# Shaping a minibinder against dTDP-glucose 4,6-dehydratase

How can one small protein cover greasy helix surfaces and also satisfy the backbone of a β-strand? The first job calls for side chains of complementary shape, the second for well-aligned hydrogen bonds. This site on dTDP-glucose 4,6-dehydratase from Gammaproteobacteria poses both problems to an 89-residue minibinder. Every structure and every effect on binding described here comes from computation, not experiment.

Target sequence: MKFLITGGAGFIGSAVIRHIIAHTSDTVINVDKLSYAGNLESLTLVESSSRYHFEQVDICDRQELDRLFAFYQPDVVMHLAAESHVDRSIDGPADFIQTNIIGTYALLEASRAYWNELNLERKGRFRFHHISTDESMAT

Starting binder: DEAEKELFEIFKKVMSEEEAKKFLEEILKNVFAEPFQLKKIVEELAKKPGLIKFMGSITANFAKLIIKAKGIPMPVDPVKEKDILKIIQ

The two are predicted to dock like this:
Amino acid sequence: MKFLITGGAGFIGSAVIRHIIAHTSDTVINVDKLSYAGNLESLTLVESSSRYHFEQVDICDRQELDRLFAFYQPDVVMHLAAESHVDRSIDGPADFIQTNIIGTYALLEASRAYWNELNLERKGRFRFHHISTDESMAT
Amino acid sequence: DEAEKELFEIFKKVMSEEEAKKFLEEILKNVFAEPFQLKKIVEELAKKPGLIKFMGSITANFAKLIIKAKGIPMPVDPVKEKDILKIIQ
Repeated sequence: MKFLITGGAGFIGSAVIRHIIAHTSDTVINVDKLSYAGNLESLTLVESSSRYHFEQVDICDRQELDRLFAFYQPDVVMHLAAESHVDRSIDGPADFIQTNIIGTYALLEASRAYWNELNLERKGRFRFHHISTDESMAT
Repeated sequence: DEAEKELFEIFKKVMSEEEAKKFLEEILKNVFAEPFQLKKIVEELAKKPGLIKFMGSITANFAKLIIKAKGIPMPVDPVKEKDILKIIQ
């Protein structure tokens, strides 16, 4: 399977990427803007894998999202960029909130447009996962 | 609608109930509109102190509202952080 993962330089995202590369034969496209304290150092061990790709893209950039979907043809989108990382954000809290909400909107629209053009088999296998966790959302 | 209720409860934690109702009404009115209109509402929302700690939940519930409002047939599933950690550990 081919995973397009947003926020792959974050705490959860890097752990997911390391797990997929180490324990599966699946491919990962790491999409991250690198606008917060997360960094690529946690991914040094996977960088040599031919199954790992990094794209420095702002998910608010619809044209770049369309390029990534067309080029990589992912089977799964994991939207992890919506994690709370305000303490590590370079641009500050208000910009982080705006970017994550608008970026989620843009990613959903780009994913829908890509999905609509897939054949029935690939449509049936495609999944969009978004992280829904923080400290207060255990219920 | 659960996403509406969850957003309302989150907003009430950082603003008055009256303000929370106003923001929710504006969001629902504009979720069908162009992204520019939603961006303006989000800019005002982002000025509220204390909202940051709920960003994961806010983003997830916005995603649900967008999916419902636009009639997106693509499968979109929430995944809890604890469930991800359990799988990769």

At the start, binder helices 3 and 4 lie against the target helix bearing I101, Y105 and L108. A loop leads into the binder's strand, which pairs with target F128 to S132, and binder helix 5 meets target I12, V16 and H19.

Each variant is made from and compared with the parent, the best design so far. All swaps are in the binder, as is any residue not identified as the target's.

## 1. L85I

L85, in helix 5, rests against target I12. Is L85I predicted to enhance affinity over the parent?

No, the two are comparable, and the parent stays. Isoleucine reaches the same target I12, which suggests that this contact tolerates either branching pattern.

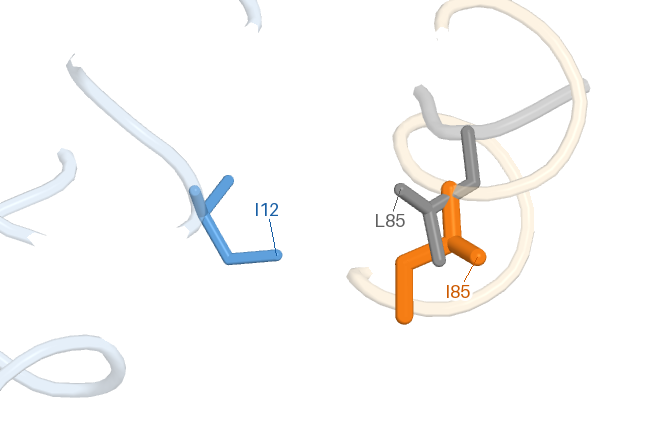
L85I beside target I12, with the old side chain gray, the new one orange and target residues blue. Only one of the repeated predictions is pictured each time, with dashes for its possible hydrogen bonds; the text follows the consensus of the predictions, so the two can differ.

## 2. P35R and I66A

Loop residue P35 touches target Y105, while I66 in helix 4 touches target Y105 and L108. Would the variant with P35R and I66A be expected to bind better or worse?

Worse than the parent, so both swaps are dropped. The binder cannot be placed reliably, leaving its new contacts unknown. Alanine plausibly removes useful hydrophobic bulk, but this pair cannot separate the two effects.

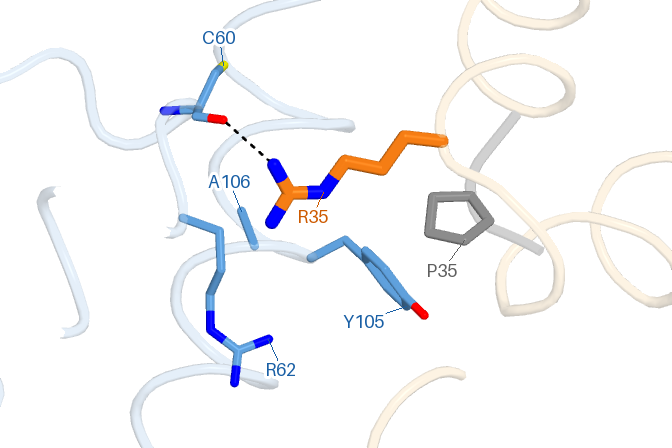
P35R with target C60, R62, Y105 and A106.

## 3. P35R and I67L

P35R again replaces the proline on target Y105, now alongside I67L in helix 4, where isoleucine meets target L108. What is the predicted consequence for binding?

None. The parent is retained. R35 finds no lasting partner and L67 only grazes target L108, while F36 takes up contact with target Y105, perhaps compensating. Since P35R is tolerated here, I66A becomes the likelier cause of the previous decline.

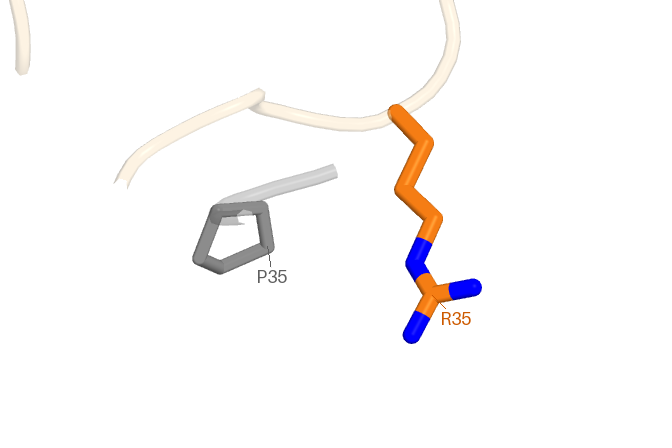
P35R with the old binder laid onto the new pose and no target residue near enough to draw.

## 4. K70R and I88L

K70 in helix 4 hydrogen-bonds to target Y105 and forms a salt bridge with target E109. I88 in helix 5 touches target A15, V16 and H19. What is the modelled binding outcome of K70R with I88L?

An improvement, and this variant becomes the parent. R70 keeps the lysine's interactions and adds a backbone hydrogen bond with target R112, despite their like charges. L88 retains target V16 and H19, while I72 gains target L108 and P73 gains target R112. A better-seated loop may explain the gain, though neither swap can be credited alone.

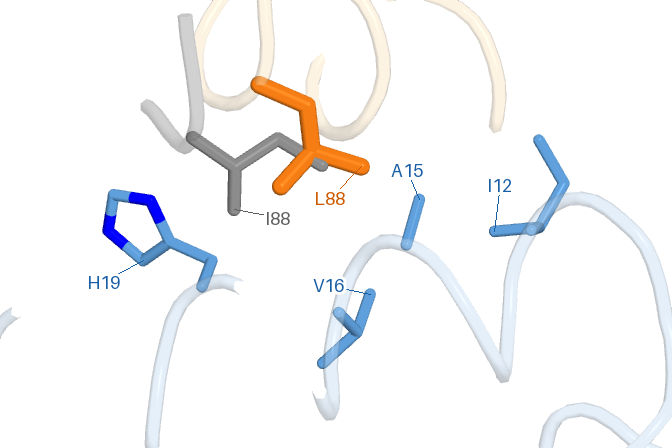
I88L among target I12, A15, V16 and H19.

## 5. G71Y and V76K

Loop residue G71 skims target R112, and strand residue V76 nestles against target L108 and F128. Does G71Y with V76K enhance predicted affinity?

No, it is greatly diminished, and the pair is discarded. No dependable bound arrangement emerges. Lysine may put a charge among hydrophobic groups, or tyrosine may strain a turn suited to glycine, but both ideas are inferences.

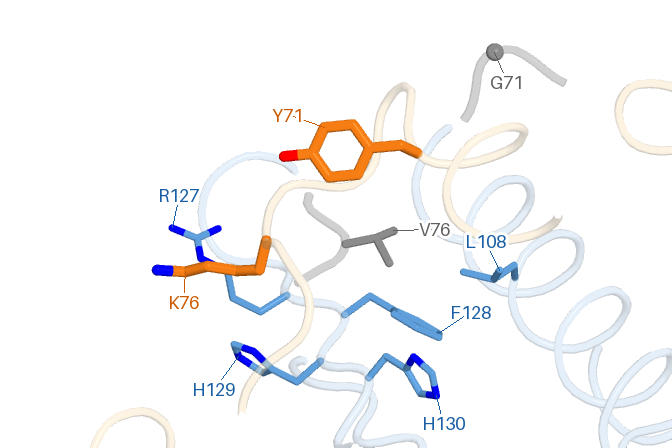
V76K and G71Y with target L108, R127, F128, H129 and H130.

## 6. P35I

P35 still lies against target Y105. Would P35I alone be expected to bind better or worse than the parent?

Worse, so proline stays. I35 touches target I102 as well as Y105, but R70 loses its packing and hydrogen bond with that tyrosine, and K39 leaves target Q98. The added contact may come at the expense of the surrounding fit.

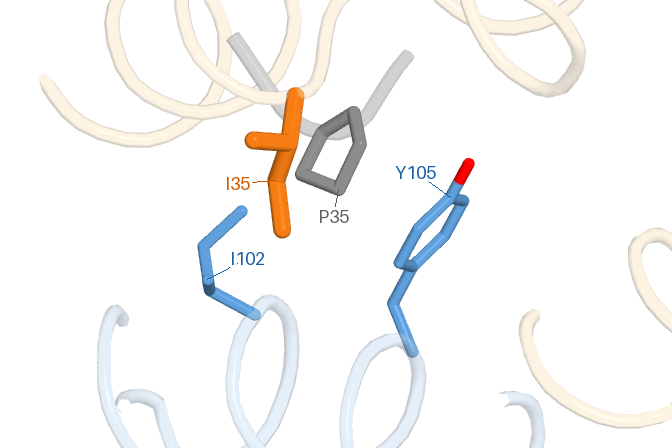
P35I next to target I102 and Y105.

## 7. L38I

In this parent, L38 in helix 3 contacts target I102. Which word sums up the computed effect of L38I on binding?

None. The swap is not kept. I38 reaches target I102 and Y105, while R70 loses its hydrogen bond to target Y105. These changes may offset each other, or that bond may simply matter little.

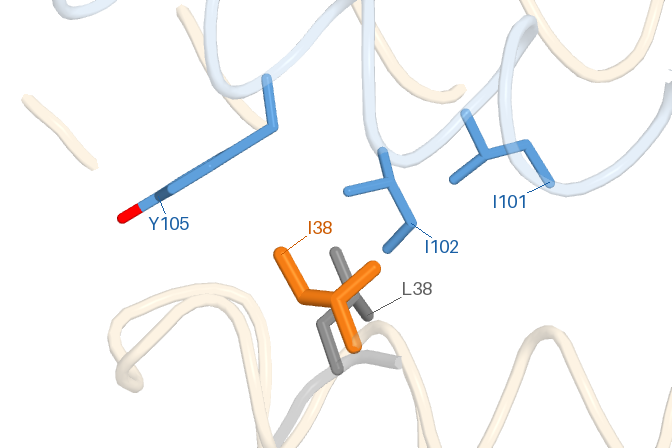
L38I near target I101, I102 and Y105.

## 8. L38I and I67F

L38 sits on target I102, and I67 in helix 4 just brushes target L108. What binding outcome is predicted when L38I is joined by I67F?

A large reduction, so the parent stands. The model gives no trustworthy placement for this binder. Because L38I alone is neutral, suspicion falls on I67F: a rigid aromatic ring may not fit a space that accepts isoleucine or leucine.

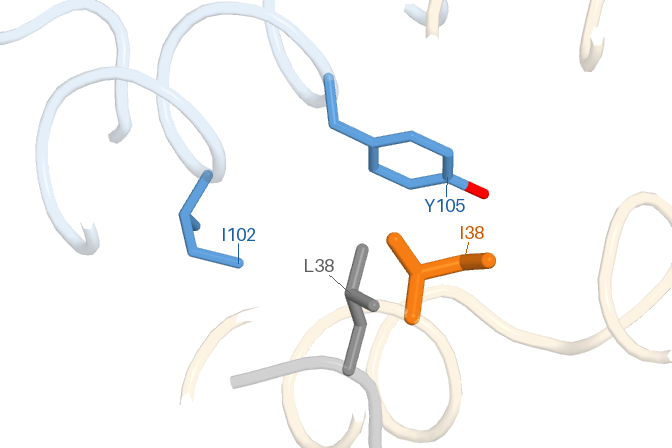
L38I with target I102 and Y105.

## 9. M74W and D77T

Loop residue M74 lies among target S111, R112, W115 and F126. In the strand, D77 pairs its backbone with target F128 and H130. Are M74W and D77T together expected to enhance affinity?

No, they diminish it, and neither is carried forward. W74 keeps the methionine's partners and adds target F128, and T77 preserves the pairing. However, V76 loses target L108, K39 loses target Q98, and R70 loses its hydrogen bond to target Y105. The bulky indole might shift the binder, though threonine's share is unknown.

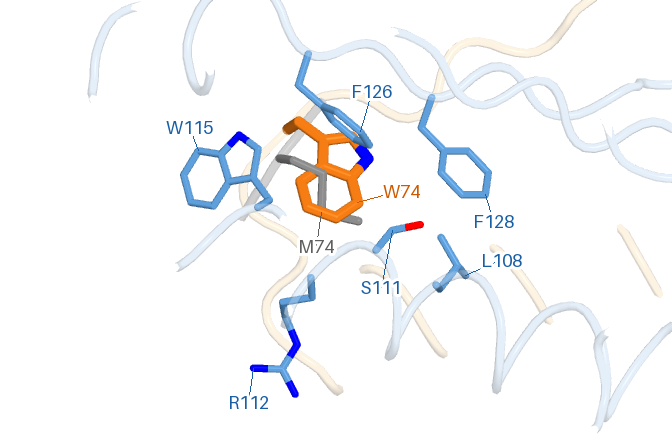
M74W amid target L108, S111, R112, W115, F126 and F128.

## 10. I66M

I66 spans target Y105 and L108 from helix 4. Is the I66M variant predicted to bind better or worse?

Worse than the parent, which is kept. M66 extends to target E109, while R70 loses its contacts with target Y105 and its backbone hydrogen bond with target R112. Together with the alanine-containing variant, this suggests that the position suits isoleucine's compact, branched bulk.

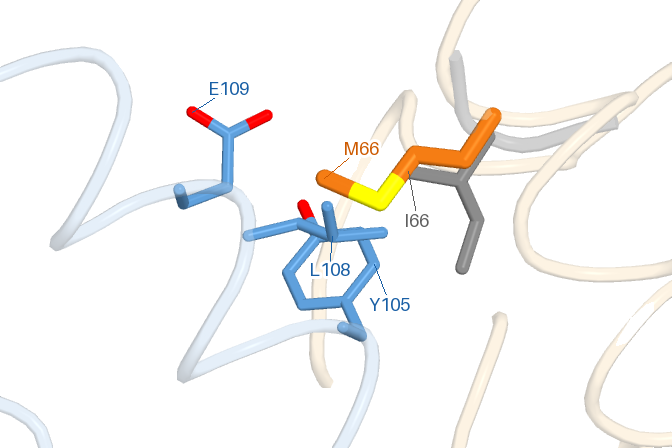
I66M against target Y105, L108 and E109.

## 11. L38G and D77L

L38 meets target I102, and D77 holds target F128 and H130 through backbone hydrogen bonds. What do L38G and D77L bring to modelled binding?

Improvement, and a large one. This is the new parent. L77 keeps the strand pairing and adds packing against target H129. G38 hardly reaches the target, but its neighbors rearrange: F36 replaces P35 on target Y105, I41 meets target I101, and L45 meets target I97.

Removing bulk may let helix 3 settle differently, and leucine should be easier to shield from water than aspartate. The two contributions are not separated.

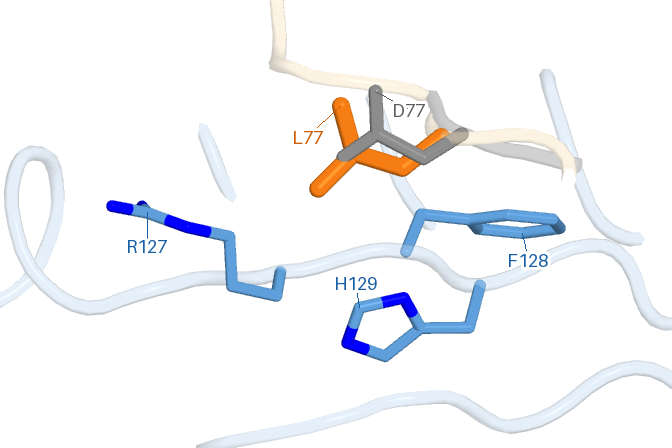
D77L alongside target R127, F128 and H129.

## 12. G38L and F62L

G38 has only glancing contact with target I101 and I102, while F62 in helix 4 presses on target I101. What is the computed binding outcome of G38L with F62L?

A large reduction, and the parent is unchanged. L38 touches target I102 and Y105, and L62 still reaches target I101, but the contacts just gained by F36, I41 and L45 disappear. That reversal supports the idea that bulk at position 38 obstructs their packing, although losing the ring at 62 may also matter.

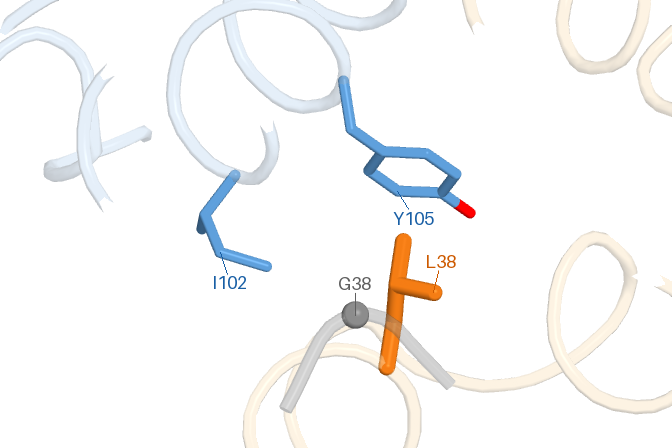
G38L beside target I102 and Y105.

## 13. P78F

Strand residue P78 scarcely contacts target H130. Does P78F show enhanced affinity in the prediction?

Yes, and it becomes the parent. F78 lies against target H130, although M55 loses target N100 and V76 loses target L108. This single swap owns the gain, probably because its ring offers the histidine a broad surface. Phenylalanine also generally suits a strand better than proline does.

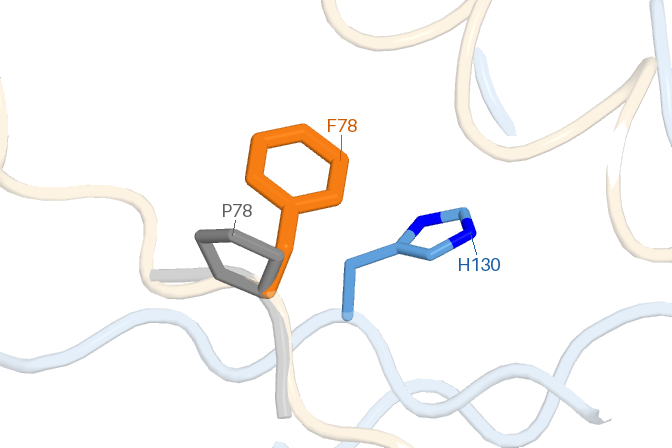
P78F with target H130.

## 14. R70V

R70 now leans on target Y105 and makes a backbone hydrogen bond with target R112. Would R70V be expected to bind better or worse?

Neither; it is about the same, and arginine stays. V70 touches target E109 instead, M74 trades target F126 for F128, and P75 gains target W115. In this parent, a positive charge at position 70 appears dispensable.

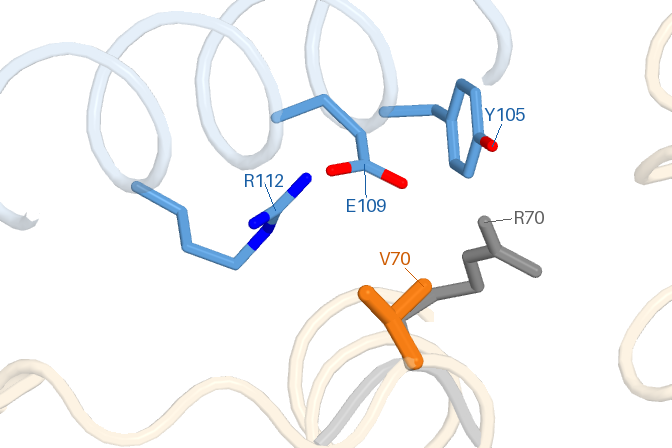
R70V near target Y105, E109 and R112.

## 15. I52R and P73V

Both swaps fall in loops, where I52 touches target V86 and I97, and P73 touches target R112 and W115. What verdict describes the predicted effect of I52R with P73V on binding?

None. Neither is adopted. R52 hydrogen-bonds to the backbone of target H85 and rests on target P93, while V73 keeps only target W115. The new polar interaction may make up for lost hydrophobic contact.

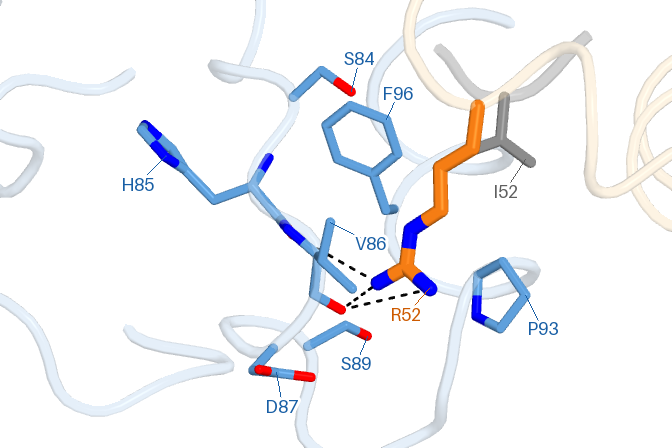
I52R with nearby target residues including H85, V86, P93 and F96.

## 16. V79W

V79 pairs its strand backbone with target H130 and S132 and touches target I131. What does the model give as the binding outcome of V79W?

No meaningful shift, so valine remains. W79 keeps the pairing, and it now packs against and hydrogen-bonds to target H129, while I87 picks up target I131. The backbone seems to matter more here than the choice between these side chains.

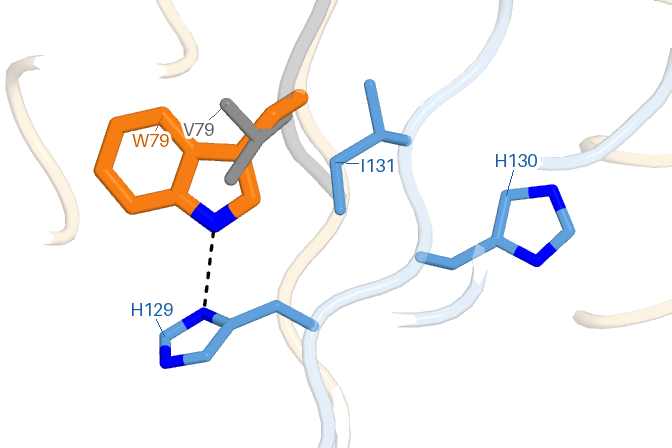
V79W along target H129, H130 and I131.

## 17. K53T and L77K

Loop residue K53 makes a backbone hydrogen bond with target S136, and L77 covers target H129 while pairing with target F128 and H130. Do K53T and L77K enhance computed affinity?

No, it is comparable, and the parent continues. T53 merely grazes target M137, and P75 loses its backbone bond to target F128. K77 preserves the leucine's contacts, so lysine's long hydrocarbon stem may serve a similar purpose.

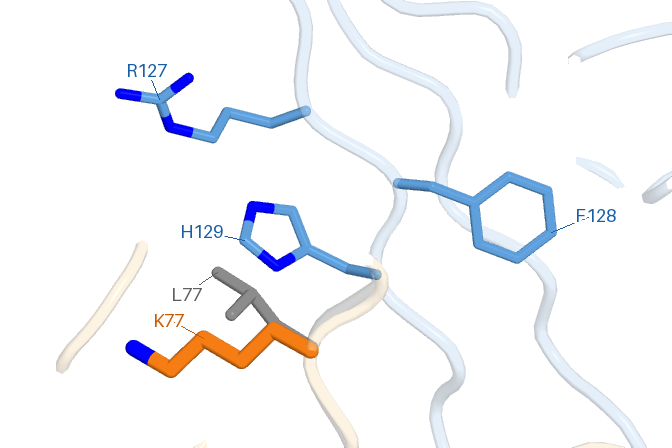
L77K beside target R127, F128 and H129.

## 18. A63K

A63 in helix 4 lightly touches target T104, L108 and H130. Is A63K predicted to bind better or worse than the parent?

Far worse, so alanine is kept. K63 hydrogen-bonds to target H79 and H130 and contacts target T104, L108, F128 and H130. These added contacts do not explain the decline. A likely cost is burying a long, charged side chain in a space suited to a methyl group.

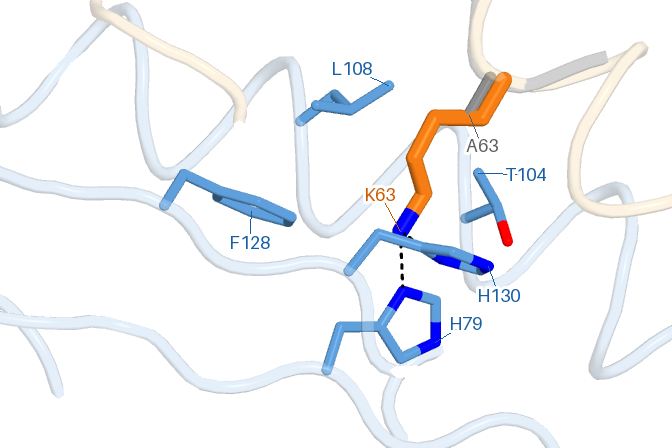
A63K among target H79, T104, L108, F128 and H130.

## 19. I72N and E81G

Loop residue I72 contacts target L108 and R112. E81 in helix 5 touches target I12 and T133 and pairs its backbone with target S132. What is the expected binding consequence of I72N with E81G?

None. The parent stays. N72 retains target R112, and G81 keeps only its backbone bond. The lost packing may be minor, or offset as G71 gains a backbone hydrogen bond with target R112 and P75 meets target W115.

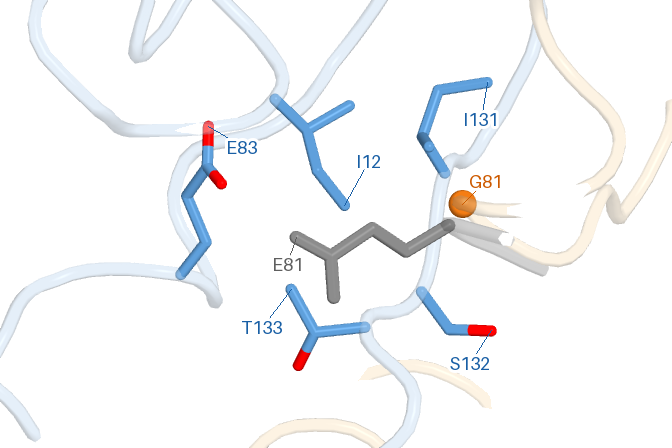
E81G with target I12, E83, I131, S132 and T133.

## The resulting design

Variant 13 is the best overall, and its predicted binding is far better than that of the starting design. It carries L38G, K70R, D77L, P78F and I88L, and its interface is modelled with confidence.

Final binder: DEAEKELFEIFKKVMSEEEAKKFLEEILKNVFAEPFQGKKIVEELAKKPGLIKFMGSITANFAKLIIKARGIPMPVLFVKEKDILKILQ

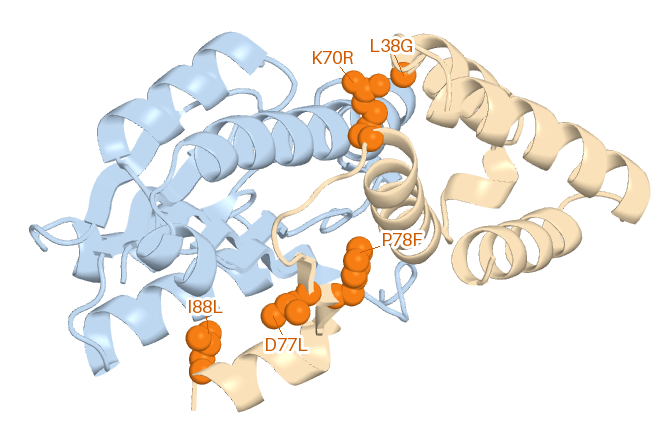
The whole final complex, with the target pale blue, the binder pale orange and side chains that differ from the start as orange spheres.

## What this target wants from a binder

Against the target helix running through I97, I101, Y105 and L108, the predictions favor a hydrophobic face built from binder F36, I41, V42, L45, M55, F62 and I66. Small residues appear to help this face fit. Alanine is strongly preferred to lysine at 63, and the best designs have glycine at 38, although that swap is never tested alone. Isoleucine is favored at 66, and an aliphatic side chain at 67.

Along target F128 to S132, they favor backbone pairing through binder positions 77, 79 and 81. Phenylalanine at 78, against target H130, is the one gain traced to a single swap. Position 77 accepts leucine or lysine, both long enough to cover target H129, and 79 accepts valine or tryptophan. On either side of the strand, nonpolar residues complete the interface: M74 by target W115 and F126, I84 on target V16, and L88 on target H19 and I20.

Positions 52, 53, 70, 72, 73, 81 and 85 tolerate the replacements tried. The predictions argue against lysine at 63, methionine at 66 and isoleucine at 35. Less certainly, because the swaps come in pairs, they also disfavor lysine at 76, alanine at 66, leucine at 62 and large rings at 67, 71 or 74. Throughout, they favor side chains that fit the available space over those that merely touch more of the target.